The target is a CdiI immunity protein domain-containing protein from Eubacteriales.

Target sequence: MDESVQVKSIFNDFYVLFNANKGVLALYDKYKDSNLFMALIGNLDLAVESDANMIMKETYAFYKRYADRELSDEDWDAAVEDFKRINNAWDNQWCKEHMLELLGILEAQEKERKSKQVA

Starting nanobody, numbered sequentially along the chain: EVQLVESGGGLVQPGGSLRLSCAASGRFDYAYYNGWFRQAPGKGRELVASINGKSGRTYYPDSVEGRFTISRDNAKRMVYLQMNSLRAEDTAVYYCAALLRPPGQPLRLYWGQGTQVTVSS

Structure prediction before any mutation:
């Protein structure tokens, strides 16, 4: 299962189960190959002790700001600054780990996009 | 190598009780989650109990809430599932699972071999 095409699905499914106080491990079989999903469940106690809904809103907005488009050097600089800003603002390992996976997904999408432009 | 071994399954009458045990061995710091899943013939595998490794917060689906209780003994590396008021529909193979990050390995859900629970008169 391609991690990059599942980001929206993972965020939606996780948000629903997490906020309904249901077991997020129920999603394991669907998303076990996604490093993003594994990061979301890996430090879940830190999510419970924080404003997880606001963190997820901001981290998903970060992904959406840069996903599925061509990124200039200035866009990458902005993404790195957003990454630092979000992680510093929340100072939460759960936030940091899934933000790292989101950045990795953006990087992989850009590499794949550039490789298809060579023709 | 991480290993999980279940025990305590068997045949029980409706309304009866069983206690499943899960012994964990191998090198890891702690379980991020412990859980019990079950799979009945012809059905998908479902989560029936989980416990958060740090907070101790538990989860149960509606089908077993009030009847099943997950607990753990970290000193013995044991996880338990107490099943009360058992019903025929609880008949399934029960698997313990642990979400672990052993040294030098990625975070992964580890599984036991399963233990059969049969609820029949």
């Amino acid at each position: 299962m391609d991690e990059s095409v599942q980001v929206k699905s993972i965020f939606n499914d996780f948000y629903v189960l997490f906020n309904a106080n249901k077991g997020v491990l129920a999603l394991y079989d669907k998303y076990k190959d996604s490093n993003l999903f594994m990061a979301l469940i890996g430090n879940l106690d830190l999510a419970v002790e924080s404003d997880a809904n606001m963190i997820m809103k901001e981290t998903y907005a970060f992904y959406k700001r840069y996903a599925d488009r061509e990124l200039s050097d200035e866009d990458w600089d902005a993404a790195v600054e957003d990454f630092k800003r979000i992680n510093n603002a929340w100072d939460n390992q759960w936030c940091k780990e899934h933000m790292l996976e989101l950045l990795g997904i953006l990087e992989a999408q850009e590499k794949e996009r550039k490789s298809k432009q060579v023709a | 190598e991480v290993q999980l071994v279940e025990s305590g399954g068997g045949l029980v009458q409706p309304g009866g009780s069983l206690r499943l045990s899960c012994a964990a061995s191998g090198r890891f710091d702690y379980a991020y989650y412990n859980g019990w899943f079950r799979q009945a013939p012809g059905k998908g595998r479902e989560l029936v109990a989980s416990i958060n490794g740090k907070s101790g917060r538990t989860y149960y689906p509606d089908s077993v809430e009030g009847r099943f209780t997950i607990s753990r003994d970290n000193a013995k590396r044991m996880v338990y599932l107490q099943m009360n008021s058992l019903r025929a529909e609880d008949t399934a193979v029960y698997y313990c699972a642990a979400l672990l990050r052993p040294p030098g390995q990625p975070l992964r859900l580890y599984w036991g071999q399963g233990t059969q629970v049969t609820v029949s008169s």

All structures and binding effects here are computed rather than measured, so they may be mistaken.

## Trial 1: position 109

With tyrosine in place of the binder's Leu109, in CDR3, predicted affinity falls sharply. Leucine rests against Tyr28 on a target helix, whereas the variant cannot be placed on the target with confidence. A rigid ring with a polar tip may fit this spot poorly. The starting design remains the running best.

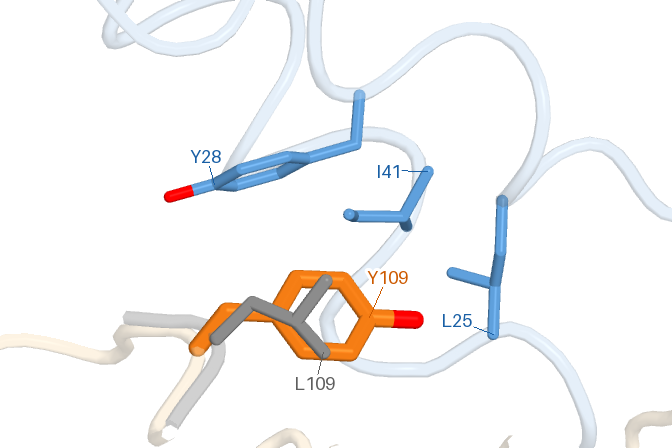
Tyrosine in place of Leu109 near target Leu25, Tyr28 and Ile41, with the old side chain gray, the new one orange and target residues blue, as in all the close-ups. In every panel, a dashed line is a polar contact in that particular model; the description keeps to bonds found in a majority of the models.

## Trial 2: position 101

Tyrosine in place of Arg101, also in CDR3, is predicted to be deleterious and is dropped. The arginine only grazes the target's Glu97, yet the variant has no reliable bound pose. So faint a contact does little to explain the decline.

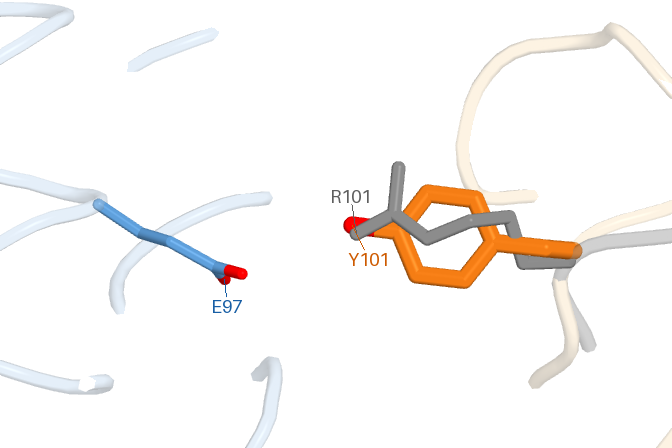
Tyrosine in place of Arg101, with target Glu97.

## Trial 3: position 109

Threonine in place of Leu109 is far inferior by the score. Again no trustworthy pose emerges. Threonine is shorter and more polar than leucine and probably cannot cover the target's Tyr28. Taken with the tyrosine result, this suggests a need for nonpolar reach without the bulk of a ring. Leucine stays.

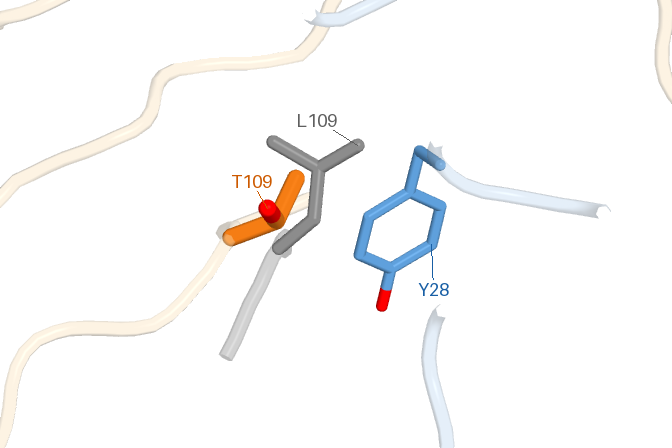
Threonine in place of Leu109, with target Tyr28.

## Trial 4: position 54

Putting glutamate in place of Lys54, in CDR2, makes predicted affinity fall steeply. The lysine lies against the target's Asp45, while the variant's placement is uncertain. Reversing the charge would bring negative groups together, so repulsion is a likely cause. The swap is discarded.

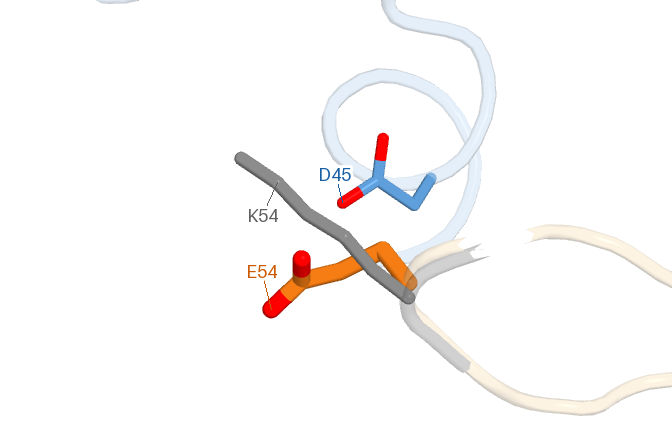
Glutamate in place of Lys54 near target Asp45, with the variant laid onto the earlier design's pose.

## Trial 5: position 59

Leucine in place of Tyr59, in CDR2, is predicted to be neutral. Tyrosine lies along Lys22 and Gly23 in a target loop, and leucine touches these as well as Asn21. Elsewhere, salt bridges form from binder Lys54 to target Asp45 and from binder Asp62 to target Lys22. The ring seems dispensable, but the added contacts bring no net gain, and the running best keeps tyrosine.

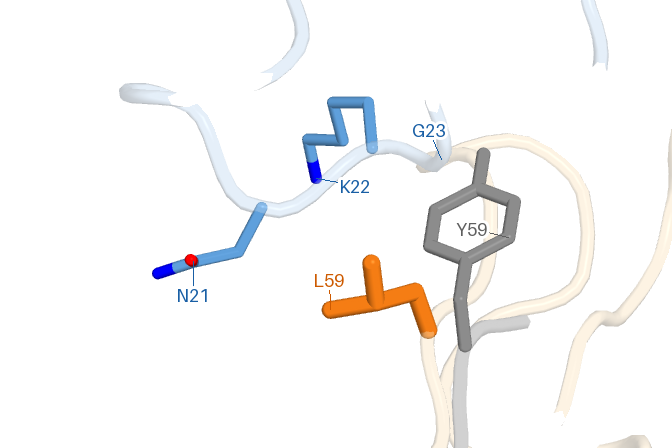
Leucine in place of Tyr59, with target Asn21, Lys22 and Gly23.

## Trial 6: position 52

Glutamine in place of Asn52, in CDR2, is predicted to be beneficial. Asparagine hardly reaches the target's Leu44 and Asp45. Glutamine carries the same amide on a chain one carbon longer, which appears to be enough to nestle against Leu44 and hydrogen-bond to Asp45. The binder's Lys54 also trades its packing against Asp45 for a backbone hydrogen bond, and its Tyr33 picks up target Val24. This variant becomes the running best.

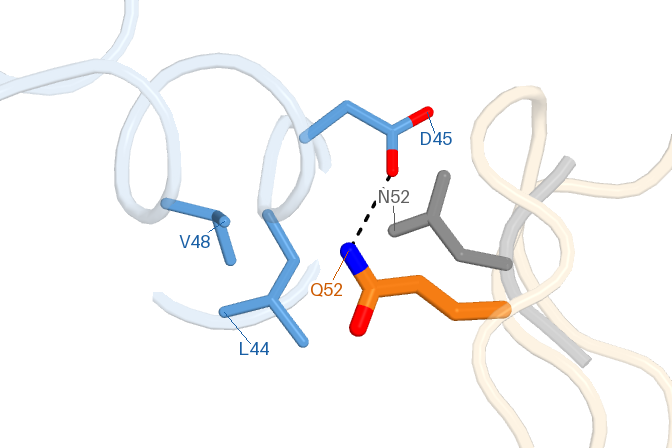
Glutamine in place of Asn52, with target Leu44, Asp45 and Val48.

## Trial 7: position 52

Predicted affinity falls a long way with aspartate in place of Gln52. No dependable pose remains to compare with glutamine's hold on target Leu44 and Asp45. Aspartate is as short as the original asparagine and cannot normally donate a hydrogen bond, and its charge probably repels Asp45. Glutamine is retained.

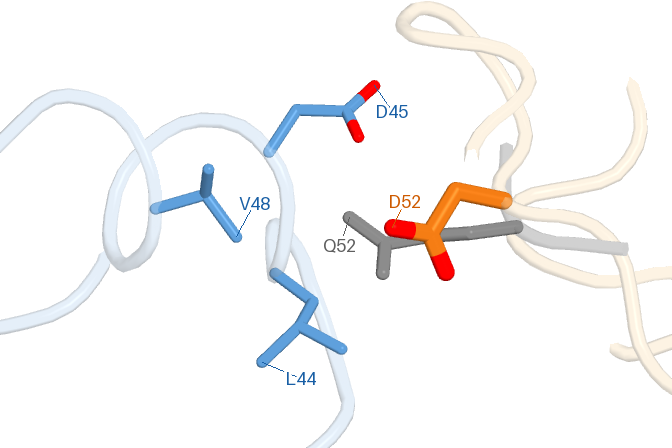
Aspartate in place of Gln52, with target Leu44, Asp45 and Val48.

## Trial 8: position 100

Glycine in place of Leu100, in CDR3, is inferior by the score. Neither residue has a lasting contact with the target, but other contacts shift. Binder Tyr32 leaves target Gly42 and hydrogen-bonds to Asn43. At target Asp45, the hydrogen bond from binder Ser55 disappears, while Tyr30 gains one and Lys54 packs there again. Glycine may loosen the loop and unsettle the fit indirectly, so leucine is kept.

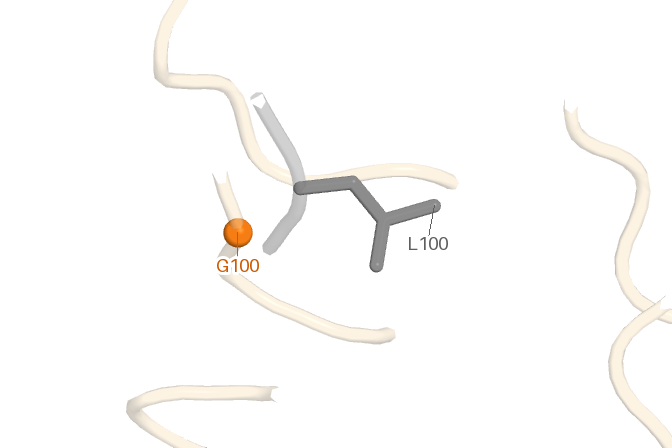
Glycine in place of Leu100, with no target residue close enough to draw.

## Trial 9: position 33

With aspartate in place of Tyr33, in CDR1, predicted affinity rises. Tyrosine touches the target's Val24, Leu25 and Leu44, whereas aspartate keeps only Leu25, and binder Leu109 loses a contact with Leu25. The gains lie elsewhere: binder Tyr59 reaches target Asn21, and the framework's Asp62 and Glu65 form salt bridges with target Lys22.

The local contacts do not explain why a charged residue does better beside nonpolar ones. Removing the large ring may let the nanobody settle differently against the target's loop. Asp33 joins Gln52 in the running best.

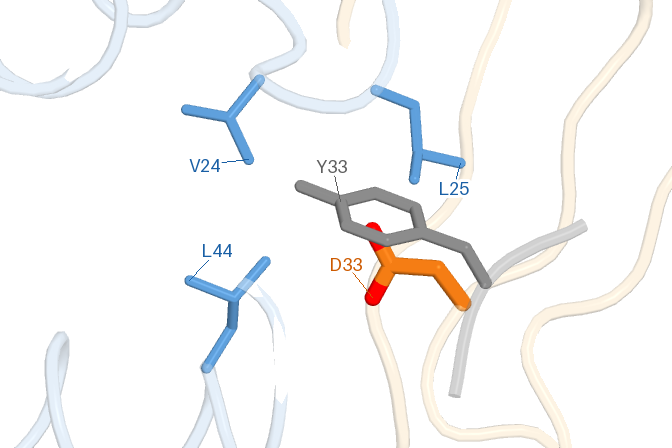
Aspartate in place of Tyr33, with target Val24, Leu25 and Leu44.

## Trial 10: position 99

Phenylalanine in place of Leu99, in CDR3, is predicted to be strongly deleterious. Leucine sits against Ile41 on a target helix, and the variant yields no convincing complex. Both side chains are hydrophobic, so the trouble is probably shape, with too little room for a flat, rigid ring. The swap is not kept.

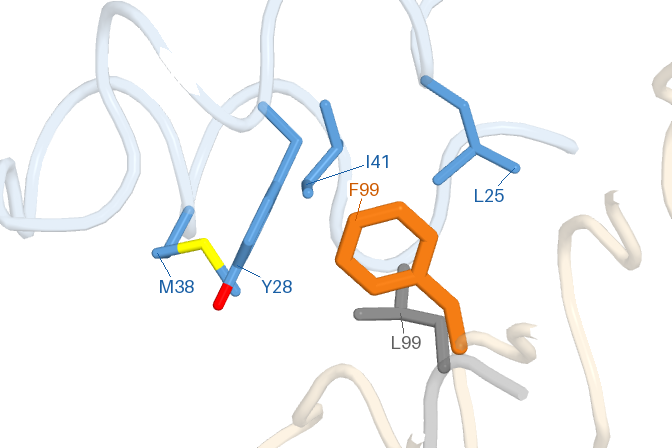
Phenylalanine in place of Leu99, with target Leu25, Tyr28, Met38 and Ile41.

## Trial 11: position 105

Glutamate in place of Gln105, in CDR3, leaves predicted affinity essentially unchanged. Neither side chain engages the target consistently, which may be why a new negative charge is tolerated here when it was costly beside target Asp45. The running best is unaltered.

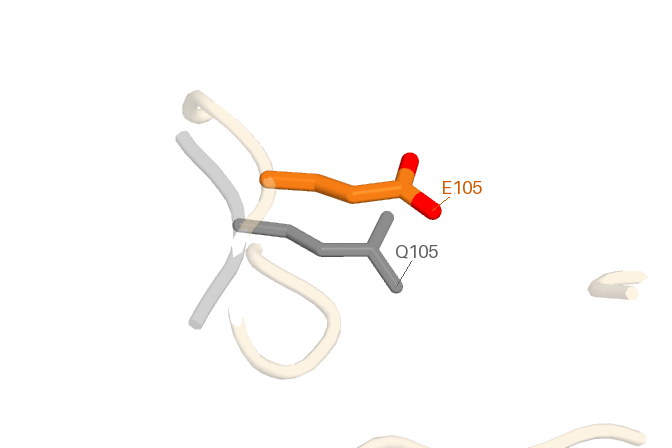
Glutamate in place of Gln105, with no target residue near enough to draw.

## Trial 12: position 52

By the score, tyrosine in place of Gln52 is inferior. The ring keeps contact with target Leu44 and extends to Val48, but the hydrogen bond to Asp45 is gone. Extra nonpolar contact apparently does not repay that loss, so glutamine stays. The residues tried here suggest that both reach and a well-placed hydrogen-bond donor matter.

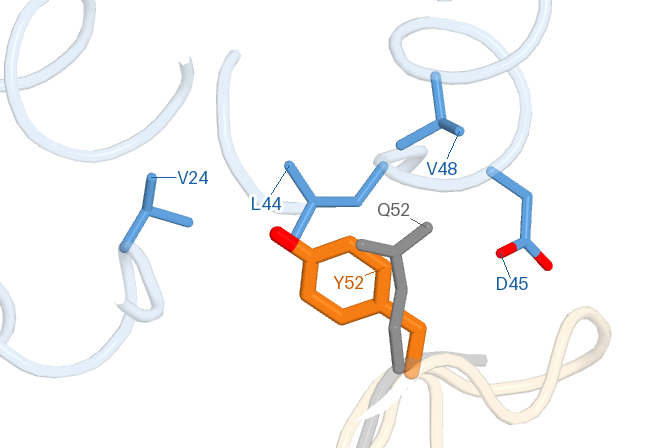
Tyrosine in place of Gln52, with target Val24, Leu44, Asp45 and Val48.

## Trial 13: position 101

Valine in place of Arg101 is predicted to be neutral. Arginine's glancing contact with target Glu97 vanishes, and valine makes no stable contact of its own. That contact, and the positive charge behind it, seem to contribute little. With nothing gained, arginine remains.

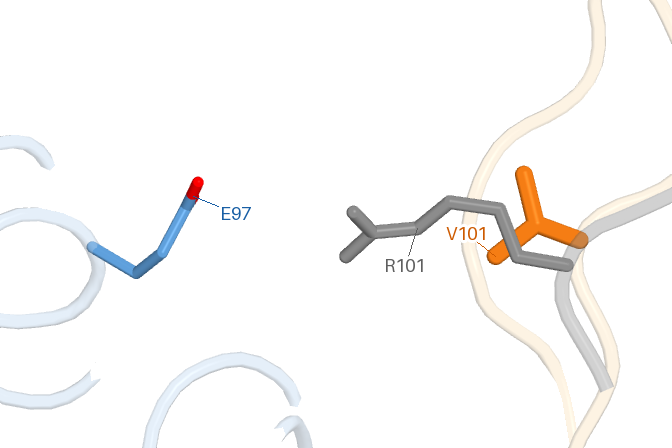
Valine in place of Arg101, with target Glu97.

## Trial 14: position 101

Predicted affinity holds about level with lysine in place of Arg101. Lysine preserves the charge but does not keep the faint touch on target Glu97. It fares much as uncharged valine does, again suggesting that charge pairing matters little here. The running best does not change.

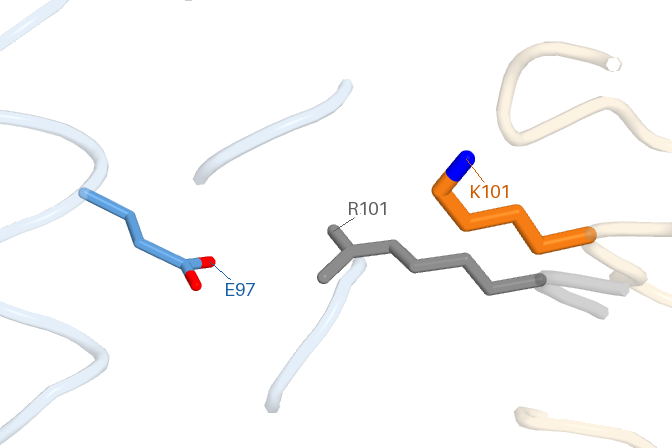
Lysine in place of Arg101, with target Glu97.

## Trial 15: position 101

Leucine in place of Arg101 makes predicted affinity fall. Like valine and lysine, it loses the brush with target Glu97 and finds no other regular partner. The contacts therefore do not explain why leucine and tyrosine are penalized while valine and lysine are tolerated. Arginine is kept.

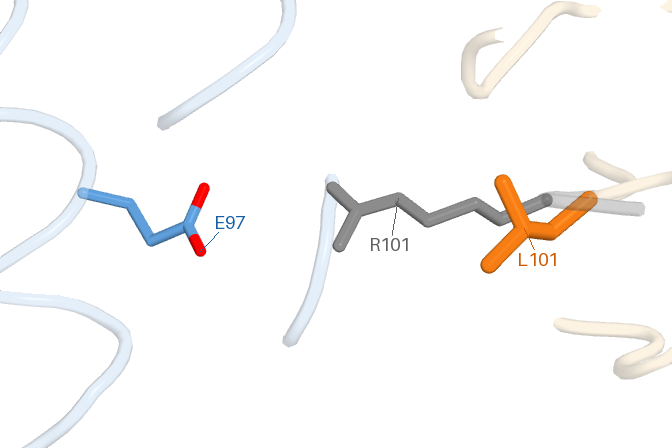
Leucine in place of Arg101, with target Glu97.

## Trial 16: position 59

Tryptophan in place of Tyr59 is far inferior by the score. It still touches target Lys22 and Gly23 but loses Asn21, and the salt bridges from binder Asp62 and Glu65 to Lys22 break. Binder Arg57 leaves target Val48 and hydrogen-bonds to Asn21, while binder Leu109 regains target Leu25. Since the smaller leucine was tolerated in an earlier design, the double ring may simply be too bulky beside this loop. Tyrosine stays.

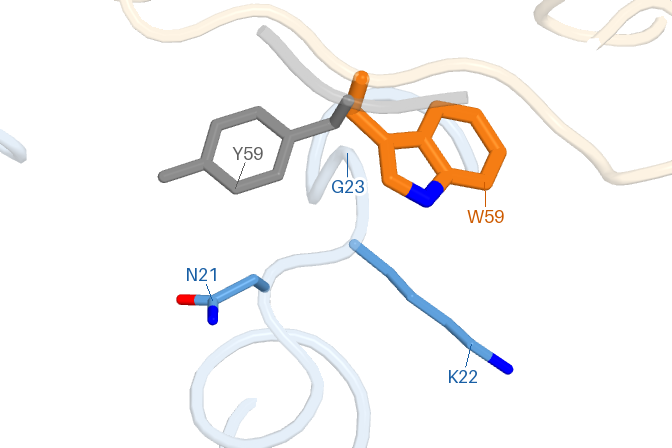
Tryptophan in place of Tyr59, with target Asn21, Lys22 and Gly23.

## Trial 17: position 109

Methionine in place of Leu109 is predicted to be strongly beneficial. Leucine in the running best touches only target Tyr28, whereas methionine spans Leu25 and Tyr28. Over in CDR2, binder Arg57 also gains a salt bridge with target Asp45. A long, flexible, nonpolar chain can plausibly follow this helix surface in a way that short threonine and rigid tyrosine cannot. The variant, carrying Asp33, Gln52 and Met109, becomes the running best.

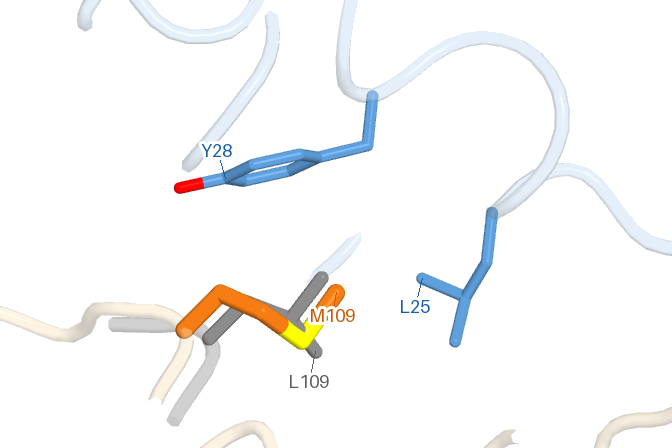
Methionine in place of Leu109, with target Leu25 and Tyr28.

## Trial 18: position 108

Lysine in place of Arg108, in CDR3, is about equal by the score. Each side chain just skims the target's Met38. Both are long, flexible and positively charged, so they probably serve the same role. The swap is not carried forward.

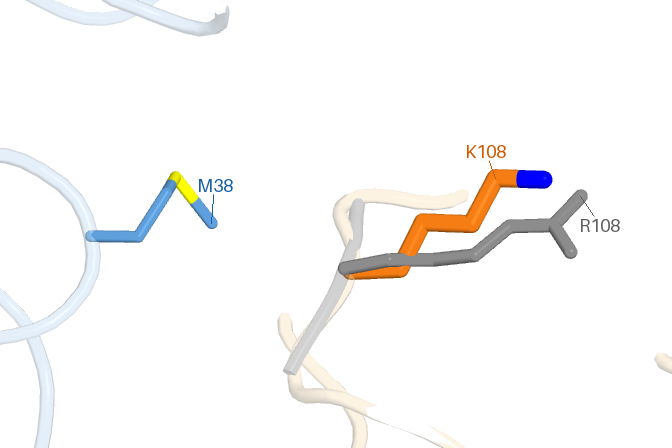
Lysine in place of Arg108, with target Met38.

## Trial 19: position 108

With phenylalanine in place of Arg108, predicted affinity falls sharply. The light contact with target Met38 disappears, as does the salt bridge between binder Arg57 and target Asp45. Given that lysine is tolerated, this position may need positive charge or flexibility to preserve the wider fit, though the contacts do not show how. Arginine is retained.

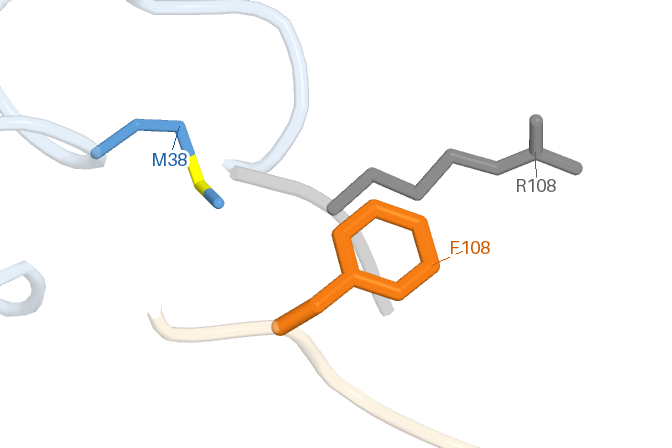
Phenylalanine in place of Arg108, with target Met38.

## The final design

The best design overall has aspartate in place of Tyr33, glutamine in place of Asn52 and methionine in place of Leu109. Its predicted affinity is far above that of the starting nanobody, and its interface is modelled with confidence.

Final sequence: EVQLVESGGGLVQPGGSLRLSCAASGRFDYAYDNGWFRQAPGKGRELVASIQGKSGRTYYPDSVEGRFTISRDNAKRMVYLQMNSLRAEDTAVYYCAALLRPPGQPLRMYWGQGTQVTVSS

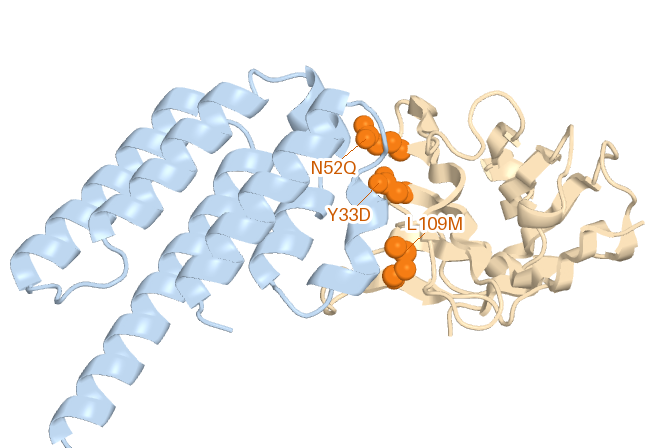
The whole final complex, with the target pale blue, the binder pale orange and the side chains that differ from the start as orange spheres.

## What this target wants

The predictions favor close-fitting nonpolar cover for the target's helical residues Leu25, Tyr28 and Ile41. Methionine does best at binder position 109, and leucine is preferred to phenylalanine at 99. Framework residues Phe37, Leu47 and Trp111 complete the cover of Leu25 and Tyr28, flanked by a salt bridge from binder Arg45 to target Asp29 and by binder Tyr32 against target Gly42, though none of these was varied.

Around target Asp45, the predictions favor hydrogen-bond donors and positive charge, supplied by the binder's Gln52, Lys54, Ser55 and Arg57. The target loop from Asn21 to Gly23 suits tyrosine or leucine at binder position 59, with the acidic Asp62 and Glu65 pairing with target Lys22. At binder position 33, aspartate is favored over tyrosine, perhaps indirectly, and position 108 accepts arginine or lysine.

The predictions argue against acidic residues at binder positions 52 and 54, threonine at 109, glycine at 100 and leucine at 101. They also discourage added aromatic bulk, since the rings tried at 52, 59, 99, 101, 108 and 109 all lower predicted affinity.